Design review of a minibinder against a DUF2283 protein

The target is a DUF2283 domain-containing protein from Actinomycetes.

Target sequence: MTPIRVRYDADADAAYFCFADVIHPGEAVLTVPVGGVSIDGIVNLDVDAQGRLLGLEVLNARRLLRPEILPSE

Starting binder sequence: MRIRWEVEPLQPLSEEQREKYERYREFLERFIRENADELRAPNLLIRSIDDEDGNRIVYTPIGGRINITVIDREGEVFQFVATLED

Structure prediction before any mutation:
């Protein structure tokens, strides 16, 4: 089982969940935003040409994520 | 280097918000050109900066695409996606 890498920037309060080991130029072709109505934050889905998720970007991460999810620096 | 912007905002904007969106995009274009080497790097790295007007700019390069969020001084959120092309 490959662990999912999580990167976090405390100044931005933003996290990125990487589902791929590396994202090559041109692989991400679509970004789908989710949020605004039901949640106090934004989740951006980065999608490849086959419709698979490459990663998730979470803004307002301390509001949207349980604290144990975020890397401890 | 060419910068290709996604044509539409990721969410509907009012006329007033559209004017701010275009102003922020113009600033972002200059910012990207001035920081192109960093923004083209293969490492995924979330960064934030504050500009002179008090806007916070959060940007995440993703393999030649850059997810950019501007949180302006009034608390409004504007999202952009830019693709850097040779």
């Amino acid at each position: 089982m490959t662990p999912i890498r999580v990167r976090y920037d405390a100044d931005a309060d933003a996290a990125y969940f990487c589902f791929a080991d590396v994202i090559h130029p041109g692989e991400a072709v679509l970004t789908v935003p989710v949020g605004g109505v039901s949640i106090d934050g934004i989740v951006n889905l980065d999608v490849d040409a086959q419709g698979r998720l490459l990663g998730l970007e979470v803004l307002n991460a301390r509001r949207l994520l349980r604290p144990e999810i975020l890397p401890s620096e | 280097m060419r910068i290709r912007w996604e044509v539409e905002p990721l969410q509907p904007l009012s006329e007033e918000q559209r004017e701010k969106y275009e102003r922020y995009r113009e600033f972002l274009e200059r910012f990207i050109r001035e920081n192109a080497d960093e923004l083209r790097a293969p490492n995924l790295l979330i960064r934030s900066i504050d500009d002179e007007d008090g806007n916070r700019i959060v940007y995440t390069p993703i393999g030649g695409r850059i997810n950019i969020t501007v949180i302006d001084r009034e608390g409004e959120v504007f999202q952009f996606v830019a693709t850097l092309e040779d």

Every structure here, and every judgment that a change strengthens, weakens or preserves binding, is computed rather than measured.

The first variant makes the substitution V58Y in the starting design, which serves as the initial reference. Val58, on the binder's third strand, rests against target Ala12. The variant's predicted binding outperforms the reference, and it becomes the new reference. Tyr58 keeps target Ala12 and also reaches target Leu59, so the larger ring probably covers nonpolar surface that valine cannot span.

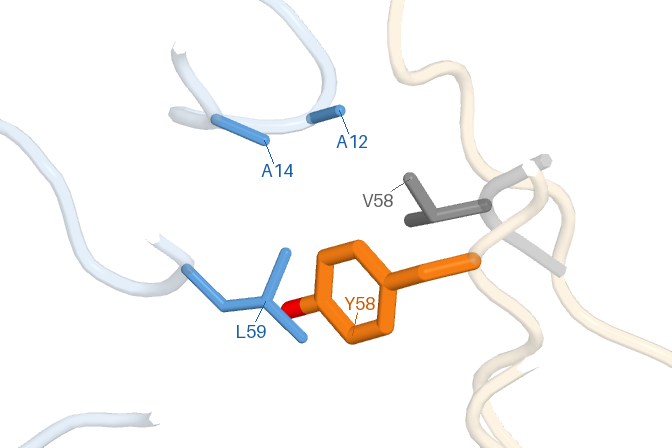
V58Y beside target Ala12, Ala14 and Leu59, with the old side chain gray, the new one orange and target residues blue. The close-ups each come from a single predicted structure, whose polar contacts are dashed; the text goes by what most predictions agree on, which may be fewer bonds.

L45Y/N67Y/Q79M changes a loop and two strands. Binder Leu45 lies along target Arg7, Tyr8 and Asp9, binder Asn67 hydrogen-bonds to target Thr31, Asp46 and Glu57, and binder Gln79 to target Asn44. The predicted effect on binding is strongly negative, and the reference stands. No reliable bound structure emerges. Crowding the polar site at position 67 with tyrosine is one possible cause.

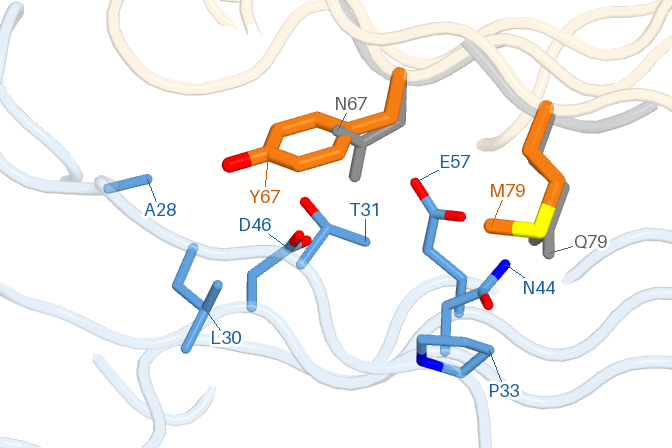
N67Y and Q79M laid onto the reference pose, near target Thr31, Asn44, Asp46 and Glu57.

I62R replaces a binder loop isoleucine that touches target Ile23. Swapped into the reference, it is predicted to impair binding severely and is dropped. The complex cannot be modelled with confidence, but this substitution alone is responsible. A long, charged side chain presumably fits poorly where a compact hydrocarbon meets the target.

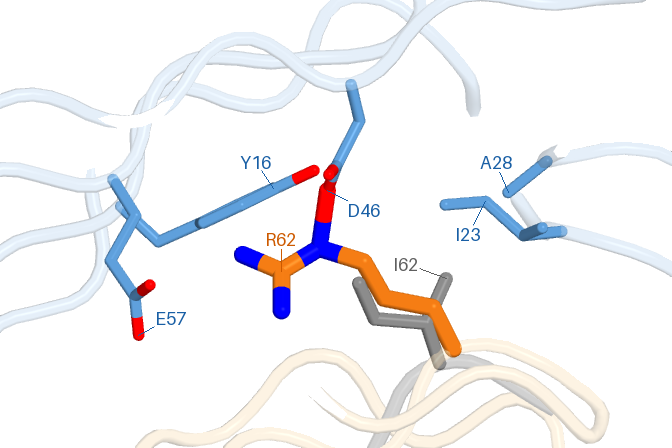
I62R among target Tyr16, Ile23, Ala28, Asp46 and Glu57.

E34R/T60I/I62R combines that arginine with changes to binder Glu34, a helix residue with no steady target contact, and binder Thr60, which touches target Tyr16 and hydrogen-bonds to target Glu57. The computed consequence for complex formation is a large loss, and the reference stays. The pose is again uncertain. Arg62 could account for the whole result, so little is learned about its companions.

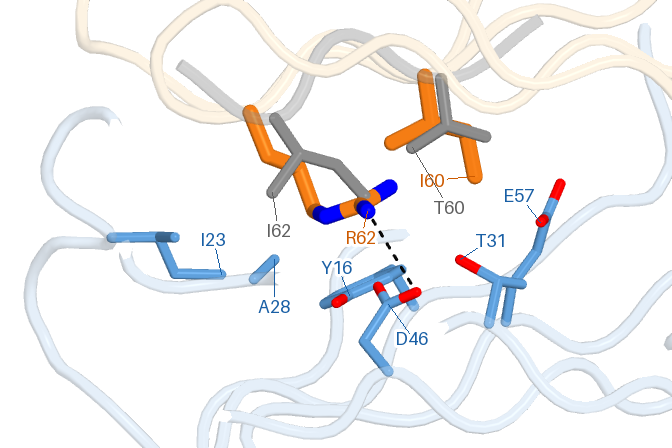
I62R and T60I near target Tyr16, Ile23, Asp46 and Glu57.

L45N/G63M/T69F alters binder Leu45, the loop residue Gly63, which grazes target Pro25 and Gly26, and binder Thr69, which meets target Leu59 from the fourth strand. Predicted binding shows a steep decrease, and the variant is discarded. Without a trustworthy pose, lost nonpolar contact at position 45 cannot be distinguished from excess bulk at 63 or 69.

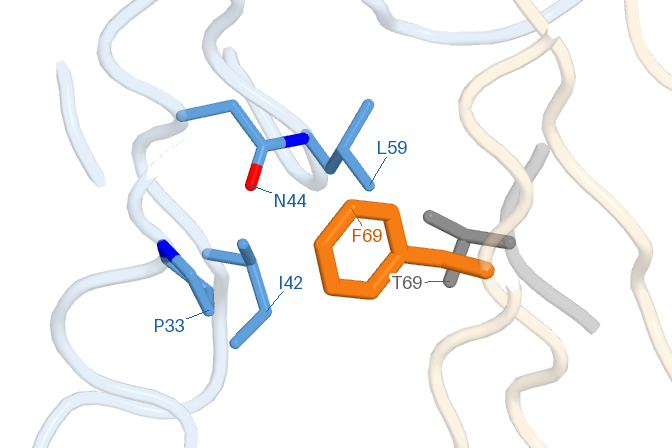
T69F near target Pro33, Ile42, Asn44 and Leu59.

In E8L/L44M/R56K, binder Glu8 and Arg56 begin without steady target contacts, while the loop residue Leu44 sits against target Tyr16, Cys18 and Ile23. The variant is predicted to outperform the reference and replaces it. Binder Leu8 now touches target Thr31, Met44 keeps the same partners, and Lys56 stays uninvolved. Binder Ile62 also gains target Tyr16 and Asp46. Added packing is a plausible reason, though this variant cannot show which substitution matters.

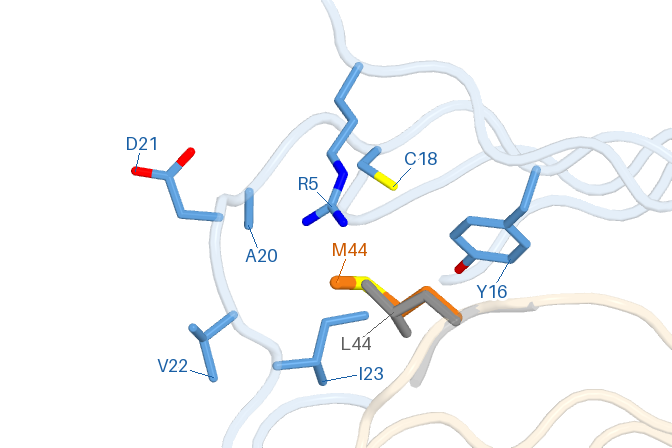
L44M against target Tyr16, Cys18 and Ile23.

I46V/R47H/I62H alters binder Ile62 again, along with Arg47, which only brushes target Asp9 and Ala12, and the loop residue Ile46, which nestles among target Ala14, Ala15, Tyr16, Glu57 and Leu59. The expected effect on binding is sharply negative, and nothing is kept. Binder Val46 retains only target Ala14 and Glu57, while binder His62 hydrogen-bonds to target Asp46 but leaves target Tyr16. The new bond apparently cannot repay the lost packing.

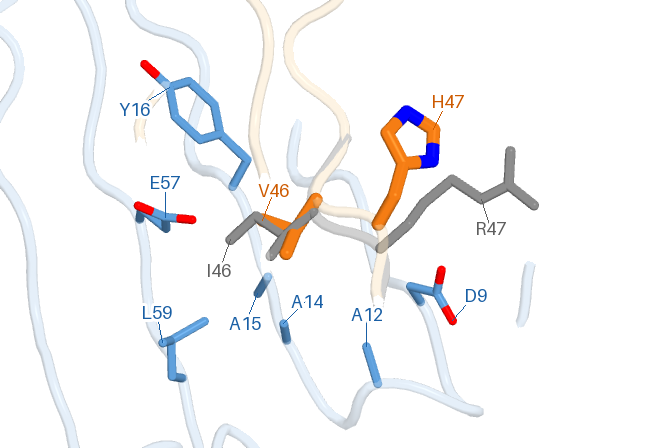
I46V and R47H near target Asp9, Ala12, Ala14, Tyr16 and Leu59.

Y58V restores valine where the binder's tyrosine spans target Ala12 and Leu59. Placed in the reference, it impairs predicted binding, so Tyr58 stays. Valine reaches only target Ala12, and binder Ile46 loses target Glu57 and Leu59 while gaining target Asp9. This agrees with the first variant and suggests that the ring also helps seat its neighbor.

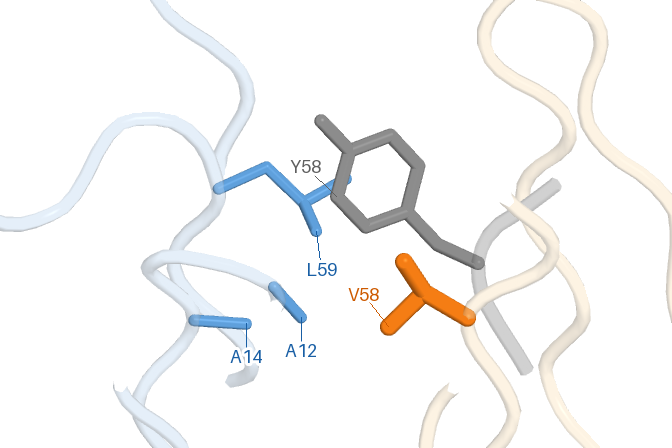
Y58V beside target Ala12, Ala14 and Leu59.

M44L returns leucine to the binder position facing target Tyr16, Cys18 and Ile23. It makes essentially no difference to computed complex formation, and the reference keeps Met44. Leucine holds the same partners, although binder Ile62 loses target Tyr16 and Asp46. Either hydrophobic residue seems adequate, which points to E8L or R56K for the earlier gain. Leu8, with its new contact, is the likelier source.

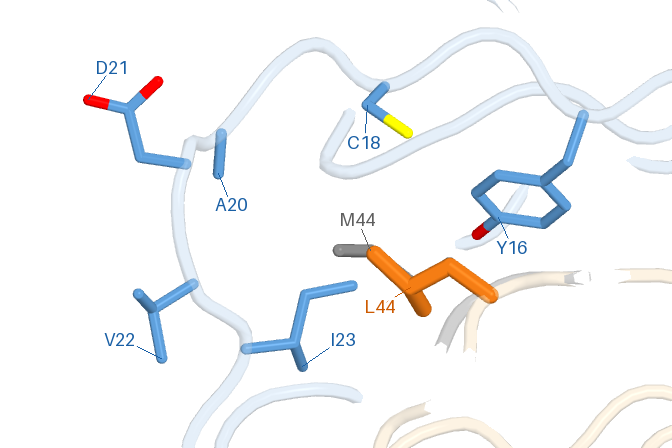
M44L against target Tyr16, Cys18 and Ile23.

L45V/I62M/R65K changes the binder's loop residues Leu45 and Ile62 together with Arg65, which runs along target Ala28, Val29 and Leu30 and hydrogen-bonds to target Thr31. Modelled binding decreases greatly, and the reference holds. Binder Lys65 keeps those contacts and adds a salt bridge to target Asp46. However, binder Val45 loses target Tyr8 and Asp9, and binder Met62 trades target Ile23 for Ala28. Poorer loop packing may outweigh the new charge pair.

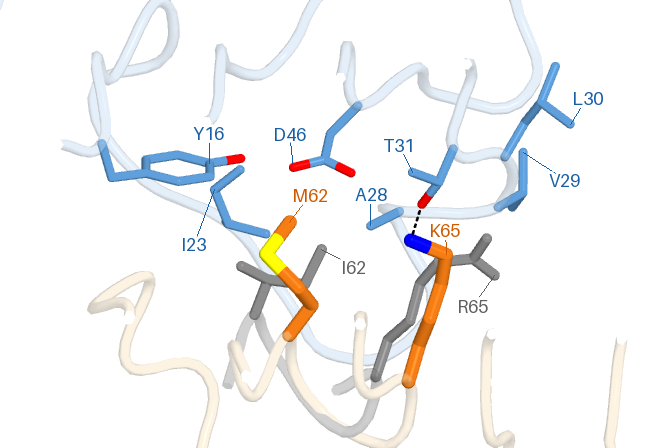
R65K and I62M near target Ile23, Ala28, Thr31 and Asp46.

P42M/T60K/N67T replaces binder Pro42, which skims target Ile23, and binder Thr60 and Asn67, both hydrogen-bonded to target Glu57. The predicted effect is negative, and the variant is set aside. Binder Lys60 forms salt bridges with target Asp46 and Glu57, but binder Thr67 bonds only to target Thr31, and Met42 finds no steady partner. The acidic pair may be better served by asparagine's amide than by a lysine, which is costly to strip of water.

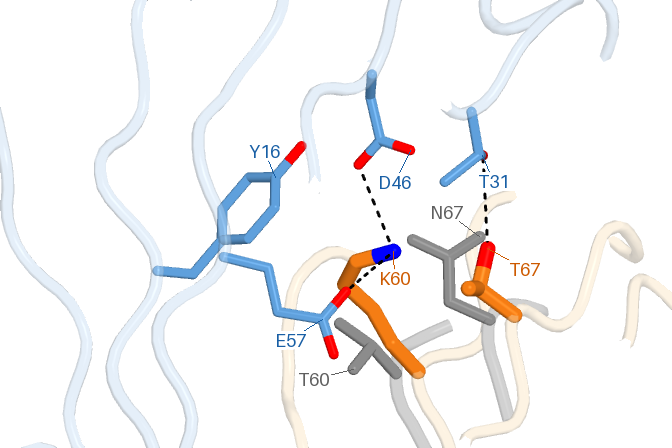
T60K and N67T facing target Tyr16, Thr31, Asp46 and Glu57.

M44L/Y58E/G63V joins the leucine reversion to changes at binder Tyr58, over target Ala12 and Leu59, and binder Gly63, lightly touching target Ile23 through Gly26. Its predicted binding falls far below the reference, which is retained. Binder Glu58 loses target Leu59, Leu44 keeps only target Tyr16, and Val63 presses on target Pro25. Since M44L alone is neutral, the likely causes are a charge replacing the ring, a branched residue distorting the glycine loop, or both.

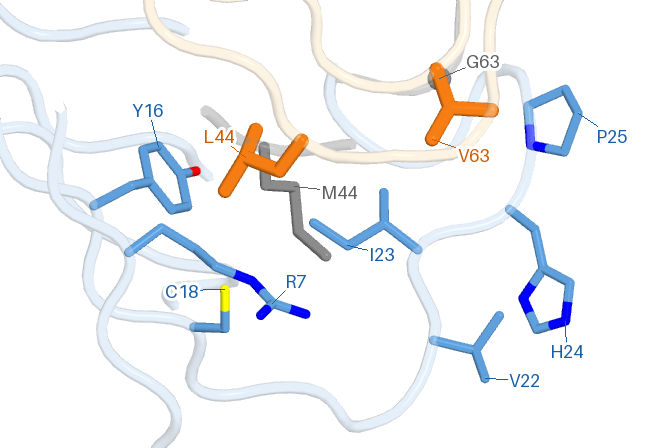
M44L and G63V near target Tyr16, Cys18, Ile23 and Pro25.

M44L/T60I/Q79E pairs the same reversion with substitutions at binder Thr60, which contacts target Tyr16 and Glu57, and binder Gln79, bonded to target Asn44. The computed effect on binding is positive, and this becomes the reference. Ile60 stays on target Tyr16 without the threonine's hydrogen bond, Glu79 keeps its bond, and binder Ile71 gains target Ile42. Isoleucine may suit the aromatic surface better, but its contribution is not separated from that of Glu79.

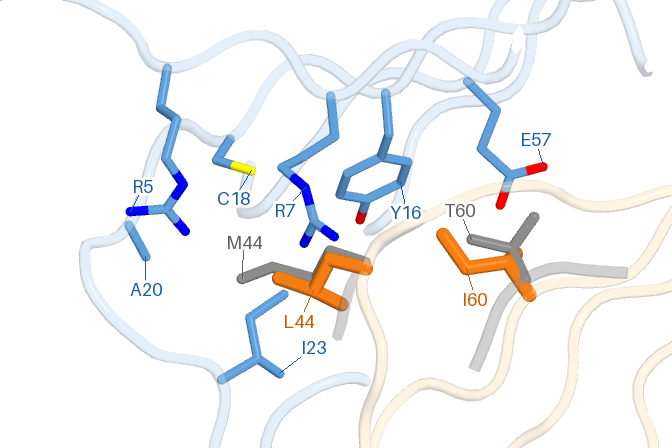
M44L and T60I near target Tyr16, Cys18, Ile23 and Glu57.

L8I/P9A/T69V alters binder Leu8, now against target Thr31 and Pro33, binder Pro9, which has no steady contact, and binder Thr69, beside target Leu59. Introduced into the reference, these modest changes are predicted to impair binding severely and are not kept. No dependable pose is available to explain why. A change in loop shape on losing proline is one possibility.

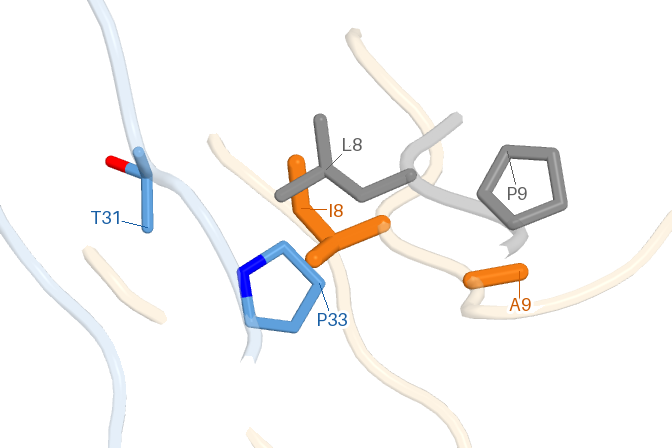
L8I and P9A beside target Thr31 and Pro33.

P42A/I71Q/E79F changes the binder's peripheral Pro42 along with Ile71 and Glu79, which meet target Ile42 and Asn44 respectively. The modelled consequence is a large loss in complex formation, leaving the reference in place. Binder Phe79 lies on target Ile42 and Leu59 but forfeits the hydrogen bond, and binder Ala42 and Gln71 make no steady contact. Binder Leu44 and Leu45 also lose partners, suggesting that the binder sits differently.

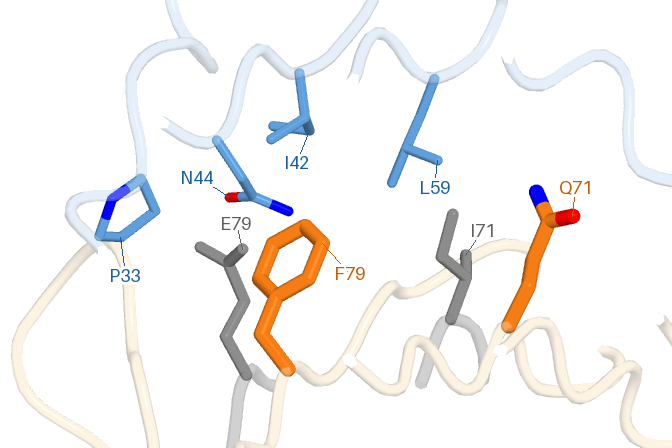
E79F and I71Q near target Pro33, Ile42, Asn44 and Leu59.

P42V/R65E/N67Q alters binder Pro42 and the fourth-strand residues Arg65, bonded to target Thr31, and Asn67, bonded to target Asp46 and Glu57. Expected binding decreases steeply, and the variant is dropped. The binder cannot be placed reliably. Glutamate might be repelled by the target's acidic pair, and the longer glutamine might misplace its amide.

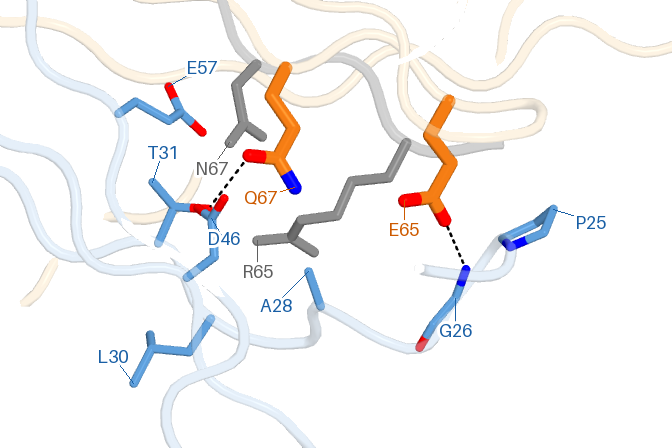
N67Q and R65E near target Ala28, Leu30, Thr31, Asp46 and Glu57.

I62R is now tried with Ile60 in place, and binder Ile62 still touching target Ile23. The variant's predicted binding greatly underperforms the reference, so isoleucine stays. As before, no credible complex forms in the model. The nearby target acids evidently do not make this a site for arginine.

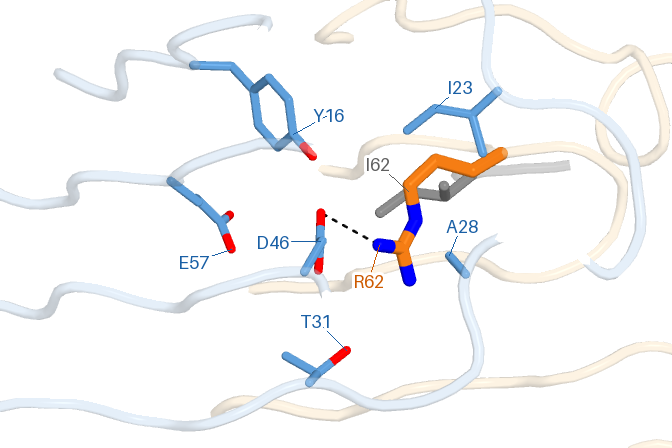
I62R among target Tyr16, Ile23, Thr31, Asp46 and Glu57.

L44T/Y58F/I62L changes binder Leu44 and Ile62, which share target Ile23, and binder Tyr58, over target Ala12 and Leu59. The predicted effect is about neutral, and the reference is unchanged. Phe58 keeps the tyrosine's partners, suggesting that the ring matters more than the hydroxyl. Binder Thr44 loses target Cys18 but hydrogen-bonds to target Arg7, while Leu62 shifts to target Ala28 and Asp46. Gains and losses may be cancelling.

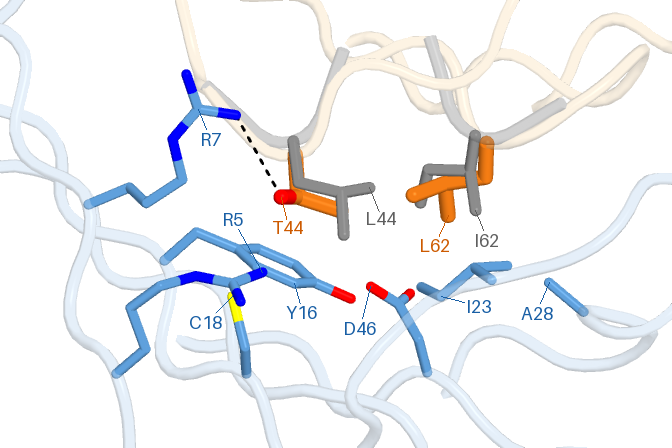
L44T and I62L near target Arg7, Tyr16, Ile23, Ala28 and Asp46.

The best design overall is the reference established by M44L/T60I/Q79E. It differs from the start by E8L/R56K/V58Y/T60I/Q79E, is predicted to bind far better, and has a confidently modelled interface.

Final binder sequence: MRIRWEVLPLQPLSEEQREKYERYREFLERFIRENADELRAPNLLIRSIDDEDGNKIYYIPIGGRINITVIDREGEVFEFVATLED

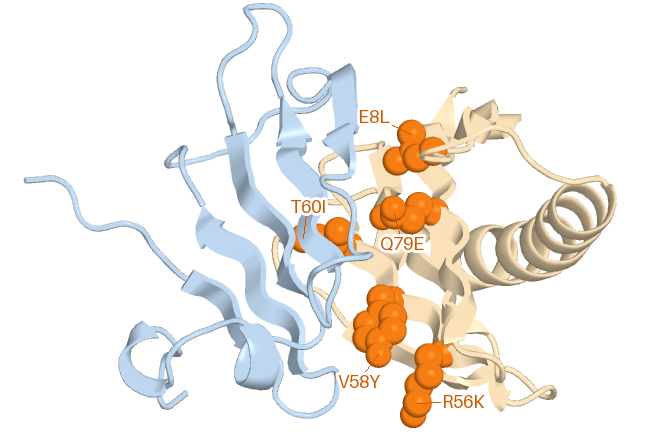
The final complex, with the target pale blue, the binder pale orange and side chains that differ from the start as orange spheres.

The predictions favor a binder that surrounds a small polar center with nonpolar packing. The clearest preference is for an aromatic ring at binder position 58, spanning target Ala12 and Leu59. Binder Leu44, Ile46, Ile60 and Ile62 cover the surface around target Tyr16 and Ile23, while binder Leu45 follows target Arg7 through Asp9. Position 44 accepts leucine or methionine, and threonine there and leucine at 62 are tolerated in one combination. Toward the edge, binder Leu8 and Leu10 meet target Pro33, and binder Ile71 and Val77 meet target Ile42.

For the polar contacts, the favored design has binder Asn67 bonded to target Asp46 and Glu57, binder Arg65 lying along target Ala28 through Thr31, and binder Glu79 bonded to target Asn44. The predictions argue most directly against arginine at binder position 62 and valine at 58. With less certainty, because the substitutions come in groups, they disfavor shortening Leu45 or Ile46, enlarging Gly63, and replacing Arg65, Asn67 or Thr69. Variants that add salt bridges to the target's acidic pair while giving up existing packing or hydrogen bonds are predicted to bind less well.